User: How can a small binder hold a site that combines an exposed strand edge, whose backbone needs hydrogen-bond partners, with a helix bearing both greasy and charged side chains? The target is an AsnC family transcriptional regulator from Bacilli.

Target: MDQTDKRIIALLREDSRQSYKHIAQAVHLSQPAVKERILKLIDRNAITKFTIETPVHNDEVIAFIYIKTTNCQELEIYVSQSVETIHCYRMAGTYNYCLEVHATDNLKLLEFQKSLRVFGPSQLHIITEKIR

Starting minibinder: GNGEITVSMEFRVGGRLIPLEATYSAEDLPESIREIRRDIRRTERLMRRVASARLSPAERRRAMRLLRLFRHILRLVLEDLEEARRAQ

The predicted pose of the binder on its target:
Amino acid sequence: MDQTDKRIIALLREDSRQSYKHIAQAVHLSQPAVKERILKLIDRNAITKFTIETPVHNDEVIAFIYIKTTNCQELEIYVSQSVETIHCYRMAGTYNYCLEVHATDNLKLLEFQKSLRVFGPSQLHIITEKIR
Amino acid sequence: GNGEITVSMEFRVGGRLIPLEATYSAEDLPESIREIRRDIRRTERLMRRVASARLSPAERRRAMRLLRLFRHILRLVLEDLEEARRAQ
Repeated sequence: MDQTDKRIIALLREDSRQSYKHIAQAVHLSQPAVKERILKLIDRNAITKFTIETPVHNDEVIAFIYIKTTNCQELEIYVSQSVETIHCYRMAGTYNYCLEVHATDNLKLLEFQKSLRVFGPSQLHIITEKIR
Repeated sequence: GNGEITVSMEFRVGGRLIPLEATYSAEDLPESIREIRRDIRRTERLMRRVASARLSPAERRRAMRLLRLFRHILRLVLEDLEEARRAQ
């Protein structure tokens, strides 16, 4: 992946609905050259998906759940099957897992945290503001 | 397992940082129920302070929304713990 590809990715991170025309102008390439680069990035999983960003609102609760567990594989299988977990990260420190969780209501969020109790202690931090 | 569970949030209002936290466990239901009830009362005291503080209307509304959210979460936890105690 060269510097032009990195620049294309950066532009798409800011606005993934940008046209090939606007990207091509920004990186000084033709539209077909930009299209070809993007298709190659997708094909080799350098771009994995296009998605949306929504604000933090009353109609969805966003939280991070930190878990300390020795049952690592069991936790990973469990969370891979959950609809609430957007991302699951393994990390060093007091807790060895961090889950980004989106829930449509507080009851479902608490039920999900409670279901993790068999794996070990957890901390649920409710996100109150998204800065960027 | 019956690991300890913490629920928390933190926000700024009026230049102050307001941390909120509650911890409970299924291993000592009477103690956890007492602690959650205490946390609810603490949250309600903070709500009264926000209601009377010199804040912009927008800051007051946001702080009250977040405090009501945390209180609601604690009430759900309390209901679950009391149901679990009745089942013992």

Advisor: The starting design pairs its first strand with that edge and lays its second helix against the target's helix. All structures and outcomes here are computed, not measured. Replacements are always in the binder, and residues numbered above 100 are the target's. Each variant is compared with the parent sequence, the best design so far.

User: Take proline in place of Glu10, whose backbone bonds to Thr128, and valine in place of Ile73, which touches Asn106, Leu110 and Ile126. Is the predicted effect enhancing, neutral or detrimental?

Advisor: Strongly detrimental, with no reliable complex predicted. Proline lacks the backbone NH used in strand pairing, and valine shortens a hydrophobic contact; either could be responsible.

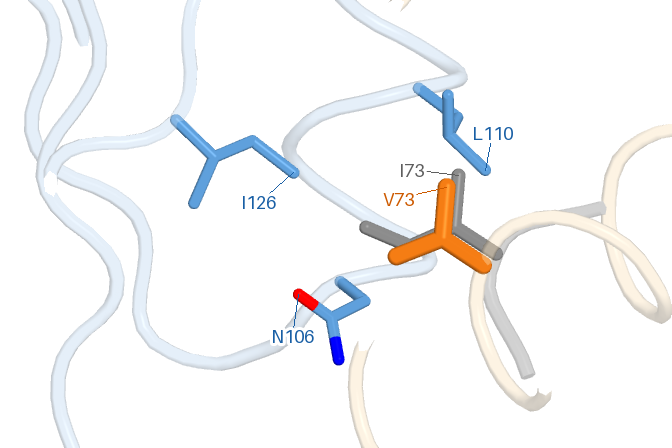
Valine in place of Ile73 near target Asn106, Leu110 and Ile126, with old side chains gray, new ones orange and target residues blue. Only one of the repeated predictions is pictured each time, with dashes for its possible hydrogen bonds; only those that persist from model to model count as bonds in the text.

User: What affinity change is expected with alanine in place of Glu10 and tyrosine in place of Asp80, which forms a salt bridge with Lys114?

Advisor: A predicted decrease. Ala10 keeps the backbone bond, while Tyr80 rests against Lys114 and hydrogen-bonds to Arg117. The lost charge pair or the ring's bulk may cost more than that bond returns.

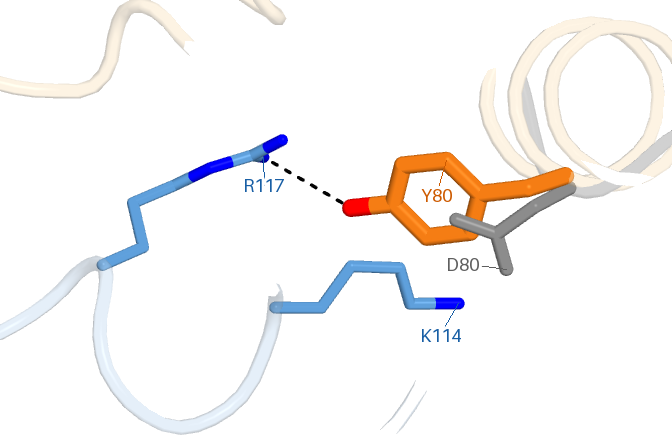
Tyrosine in place of Asp80, with target Lys114 and Arg117.

User: Thr6 pairs with the backbone of Ser122 and Leu124; Met9 contacts Ile126 and Thr128. With histidine in place of Thr6 and serine in place of Met9, is modelled binding tighter, looser or the same?

Advisor: Far looser; the model finds no convincing arrangement. Losing strand-favoring threonine or methionine's hydrophobic reach could undermine the pairing.

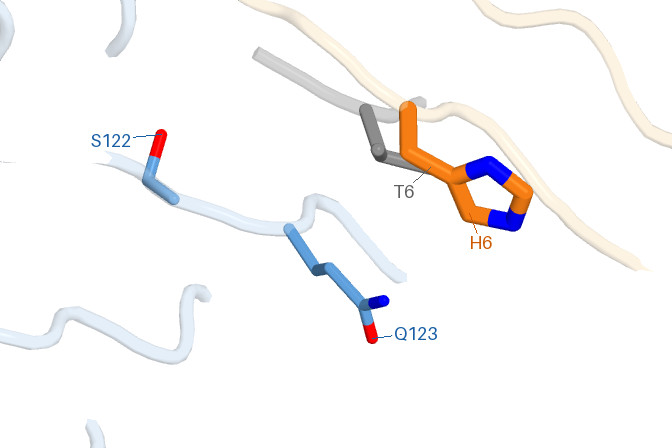
Histidine in place of Thr6, with target Ser122 and Gln123.

User: Does predicted binding improve with serine in place of Glu4, backbone-paired to Ser122, and lysine in place of Arg65, which has no lasting target contact?

Advisor: No, it stays about the same. Ser4 keeps the pairing, which needs no particular side chain. Lys65 hydrogen-bonds to target Asn58, to no evident benefit.

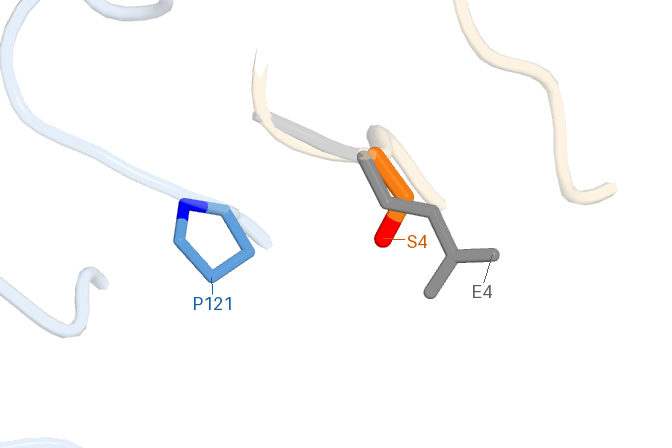
Serine in place of Glu4, with target Pro121.

User: How would you classify glutamine in place of both Phe11, which touches Thr128, and Ile73, from the Leu110 patch?

Advisor: Strongly detrimental in the prediction, leaving no trustworthy pose. Both put polar amides where nonpolar side chains sat, probably weakening hydrophobic packing.

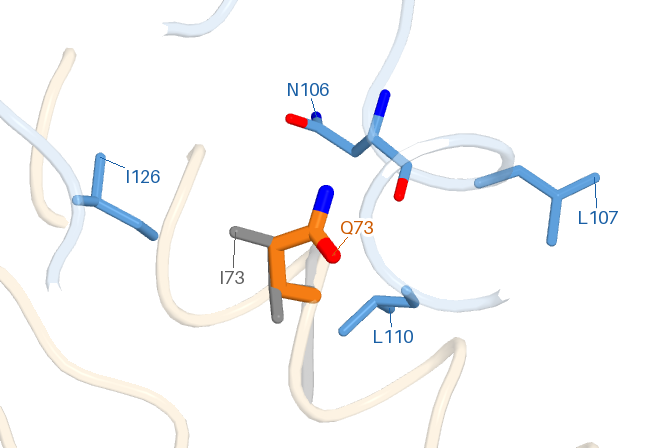
Glutamine in place of Ile73, overlaid on the parent's pose, with target Asn106, Leu107, Leu110 and Ile126.

User: What is expected from proline in place of Glu4, beside Ser122, and glutamate in place of His72, which lies against Asn106?

Advisor: An increase in predicted affinity, and both carry forward. Pro4 keeps the backbone bond and adds contact with Pro121, while Glu72 still meets Asn106. Proline may stiffen the loop helpfully, though its share is not isolated.

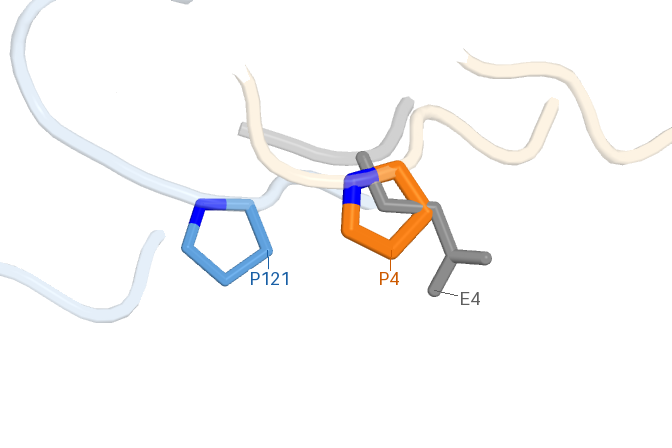
Proline in place of Glu4, with target Pro121.

User: What is the verdict on serine in place of Pro4, next to Pro121, and glutamine in place of Arg65, which grazes target His57?

Advisor: Looser, as modelled. Gln65 bonds to target Asn58, but Ser4 loses the Pro121 contact, supporting the idea that the ring helps.

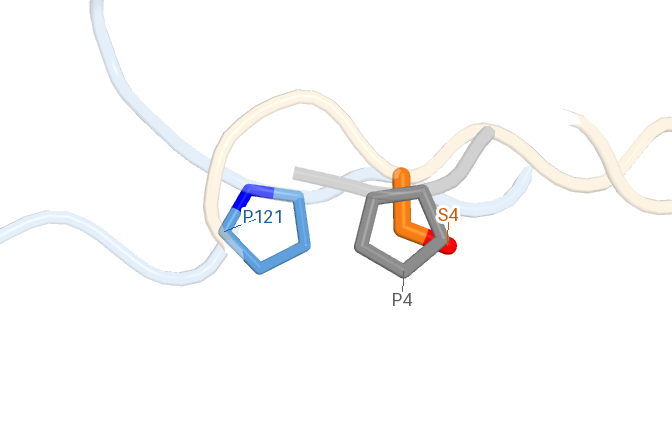
Serine in place of Pro4, with target Pro121.

User: Asn2 touches Arg117; Ser8 pairs with Leu124 and Ile126 and hydrogen-bonds to His125. Do glycine in place of Asn2 and tyrosine in place of Ser8 help?

Advisor: No, predicted binding is worse. Gly2 hardly reaches Arg117, and Tyr8 keeps the pairing but merely leans on His125. Lost loop contact or added bulk could explain it.

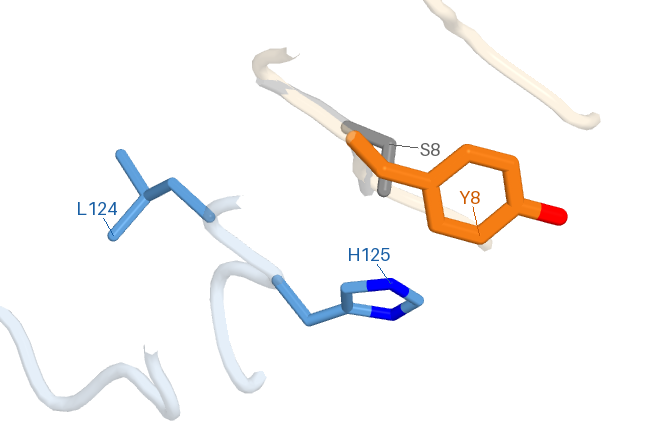
Tyrosine in place of Ser8, with target Leu124 and His125.

User: How would you classify asparagine in place of Gly3, which skims Arg117 and Pro121, with alanine in place of Ser8, the partner of His125?

Advisor: Enhancing, by prediction; both join the parent sequence. Asn3 bonds to the backbone of Arg117 and nestles against Gly120 and Pro121, plausibly anchoring the loop. Ala8 keeps the strand pairing, and the His125 bond appears dispensable.

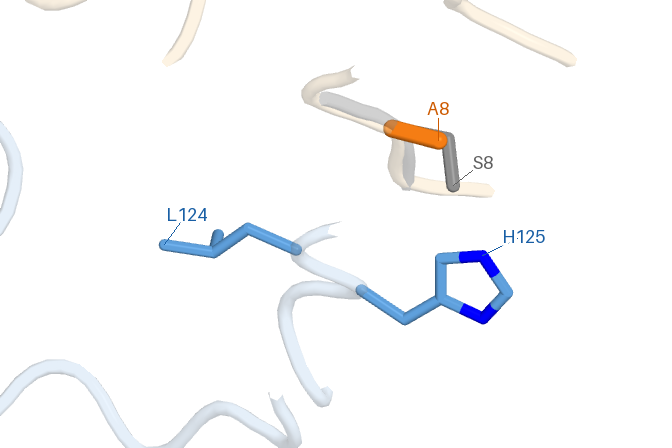
Alanine in place of Ser8, with target Leu124 and His125.

User: What change is expected from glutamine in place of strand-paired Ala8 and arginine in place of Leu69, which contacts target Val61?

Advisor: A decrease in computed affinity. Gln8 bonds to His125 and Arg69 to Asn106, but binder Val7 loses Leu124 and Ile5 loses Lys114. The longer side chains may unseat the strand.

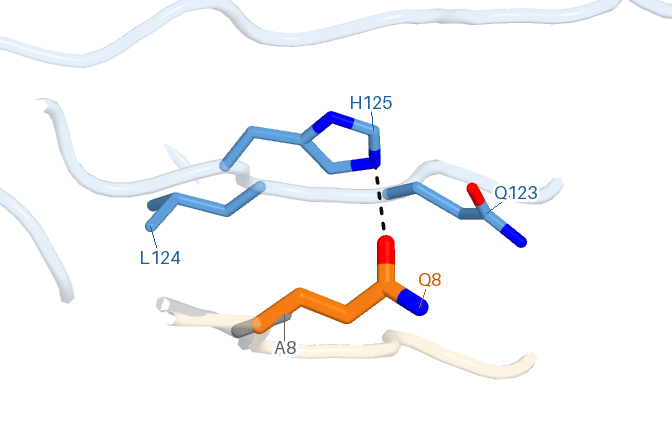
Glutamine in place of Ala8, with target Gln123, Leu124 and His125.

User: Tighter, looser or the same with tyrosine in place of Met9, over Ile126 and Thr128, and alanine in place of Glu72, now hydrogen-bonded to Asn106?

Advisor: Far looser, with no dependable pose predicted. A rigid ring may not fit where flexible methionine does, and alanine cannot keep the side-chain bond.

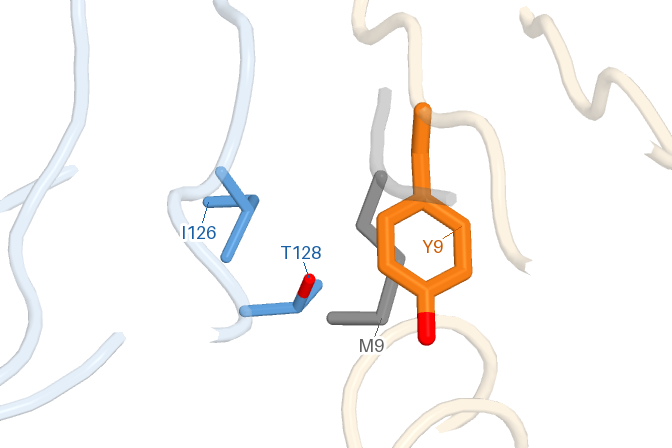
Tyrosine in place of Met9, with target Ile126 and Thr128.

User: At those same strand contacts, do valine in place of Ala8 and isoleucine in place of Met9 improve binding?

Advisor: No, it is predicted to weaken. Val8 adds contact with Gln123 and His125, but Ile9 retains only Ile126. Branching suits strands, yet methionine's reach to Thr128 may matter more.

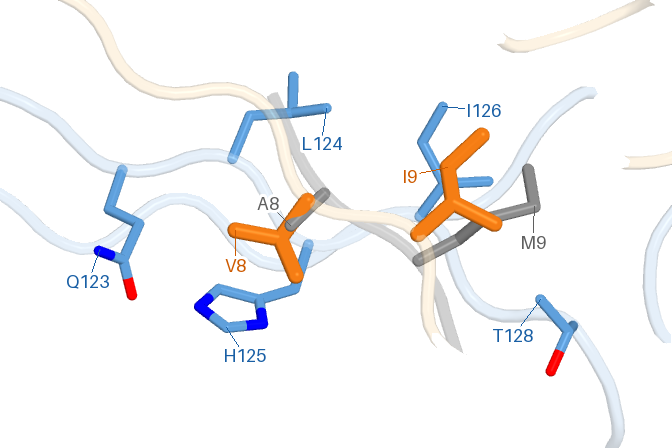
Valine in place of Ala8 and isoleucine in place of Met9, with target Gln123 through Ile126 and Thr128.

User: Arg62 bonds to the Thr128 backbone and forms a salt bridge with Glu129; Val77 touches Leu110. How do lysine in place of Arg62 and isoleucine in place of Val77 classify?

Advisor: Neutral in the model, so neither is kept. Lys62 drops the backbone bond but holds the salt bridge, and Ile77 still meets Leu110. Preserving charge and hydrophobicity seems sufficient.

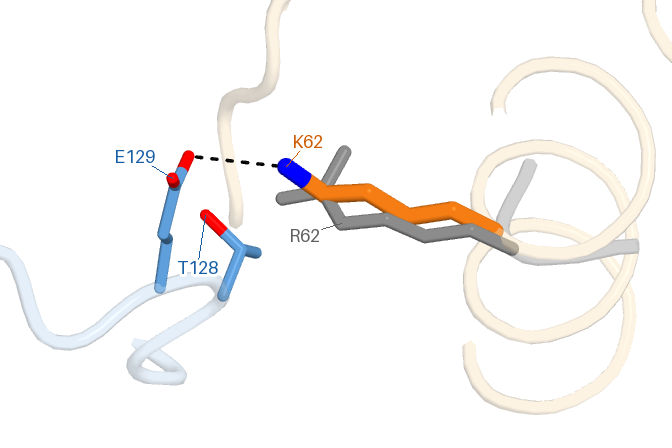
Lysine in place of Arg62, with target Thr128 and Glu129.

User: What is the expected change with alanine in place of Leu76, which covers Asn106, Leu107 and Leu110, and isoleucine in place of Asp80, the partner of Lys114?

Advisor: None to speak of is predicted, so the parent sequence stands. Ala76 loses Leu110, while Ile80 spreads across Leu107, Leu110, Glu111 and Lys114. That packing may offset the smaller alanine and missing salt bridge.

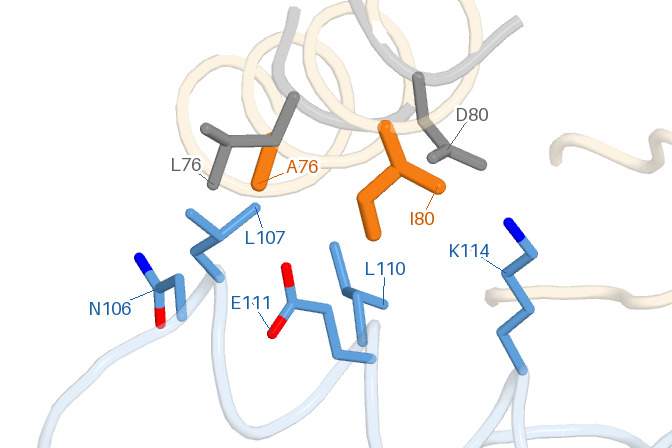
Alanine in place of Leu76 and isoleucine in place of Asp80, with target Asn106, Leu107, Leu110, Glu111 and Lys114.

User: What is the verdict on tryptophan in place of Arg62, paired with Glu129, and valine in place of Leu76, on that same patch?

Advisor: Looser, the model predicts. Trp62 only brushes Thr128 and Glu129, and Val76 loses Asn106. The missing salt bridge is a likely cost, though reduced packing may contribute.

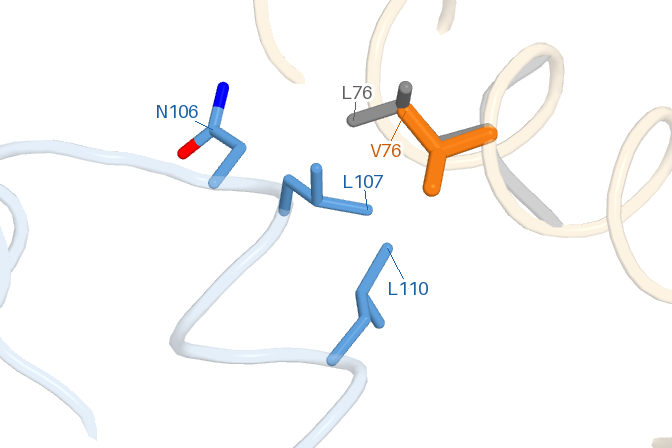
Valine in place of Leu76, with target Asn106, Leu107 and Leu110.

User: Does binding improve with aspartate in place of Ala8, paired with Leu124 and Ile126, and alanine in place of Arg12, which has no stable target contact?

Advisor: No, predicted binding falls. Asp8 bonds to Gln123 but loses the Ile126 pairing, and binder Met9 loses both its contacts. Aspartate favors strands poorly and may fray this one.

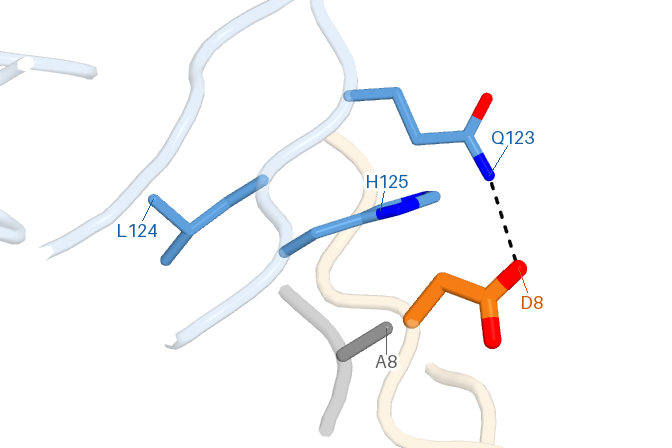
Aspartate in place of Ala8, with target Gln123, Leu124 and His125.

User: How would you classify glutamate in place of Ile5, which touches Gln113, Lys114 and Arg117, with asparagine in place of Leu69, against target Val61?

Advisor: Enhancing, as computed, and both are kept. Glu5 still touches Gln113 and forms a salt bridge with Arg117, while Asn69 bonds to Asn106. Charge matching probably helps, since Arg69 also bonds to Asn106 in a variant that fares worse, but the contributions are not separated.

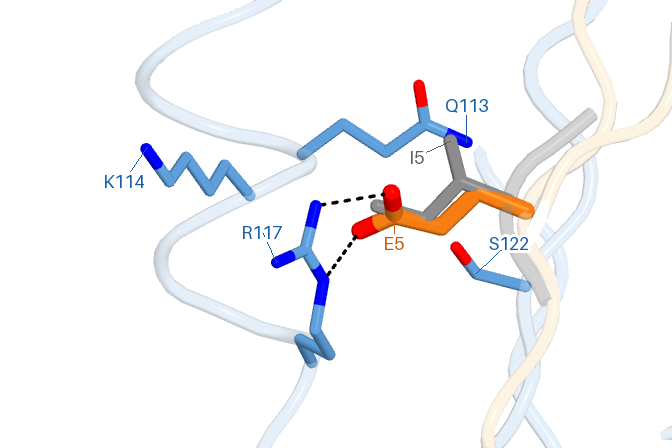
Glutamate in place of Ile5, with target Gln113, Lys114, Arg117 and Ser122.

User: Which design is best overall?

Advisor: The one carrying Asn3, Pro4, Glu5, Ala8, Asn69 and Glu72. It has a confidently modelled interface and is predicted to bind far better than the start.

Its sequence: GNNPETVAMEFRVGGRLIPLEATYSAEDLPESIREIRRDIRRTERLMRRVASARLSPAERRRAMRLLRNFREILRLVLEDLEEARRAQ

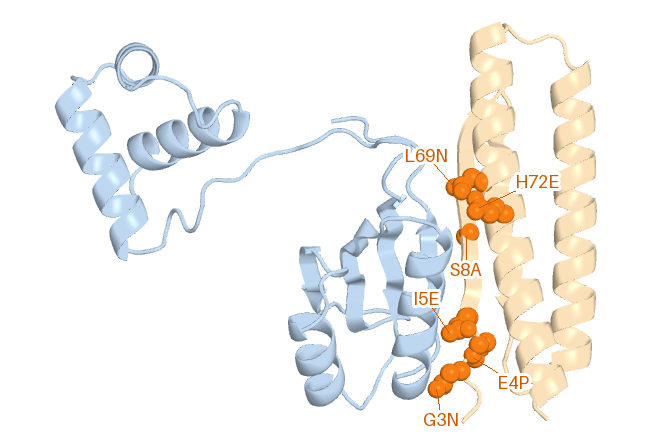
The whole final complex, target pale blue and binder pale orange, with side chains that differ from the start as orange spheres.

User: What does this target want from a binder?

Advisor: Although every replacement comes paired with another, the predictions favor unbroken backbone pairing from Ser122 to Thr128, through binder positions 4, 6, 8 and 10, with small alanine at 8 and flexible methionine at 9. Nearby, they favor Asn3 and Pro4 against Pro121, and an acid at 5 facing Arg117.

On the binder's helix, they favor hydrophobic cover for Leu110 from Ile73, Leu76 and Val77, hydrogen-bonding side chains at 69 and 72 for Asn106, and a positive charge at 62 for Glu129. Asp80 suits Lys114, though isoleucine is tolerated alongside Ala76.

They argue against proline within the strand, larger or acidic residues at 8, and a smaller or polar residue at 73. Extra side-chain hydrogen bonds do not seem worth disturbing the strand.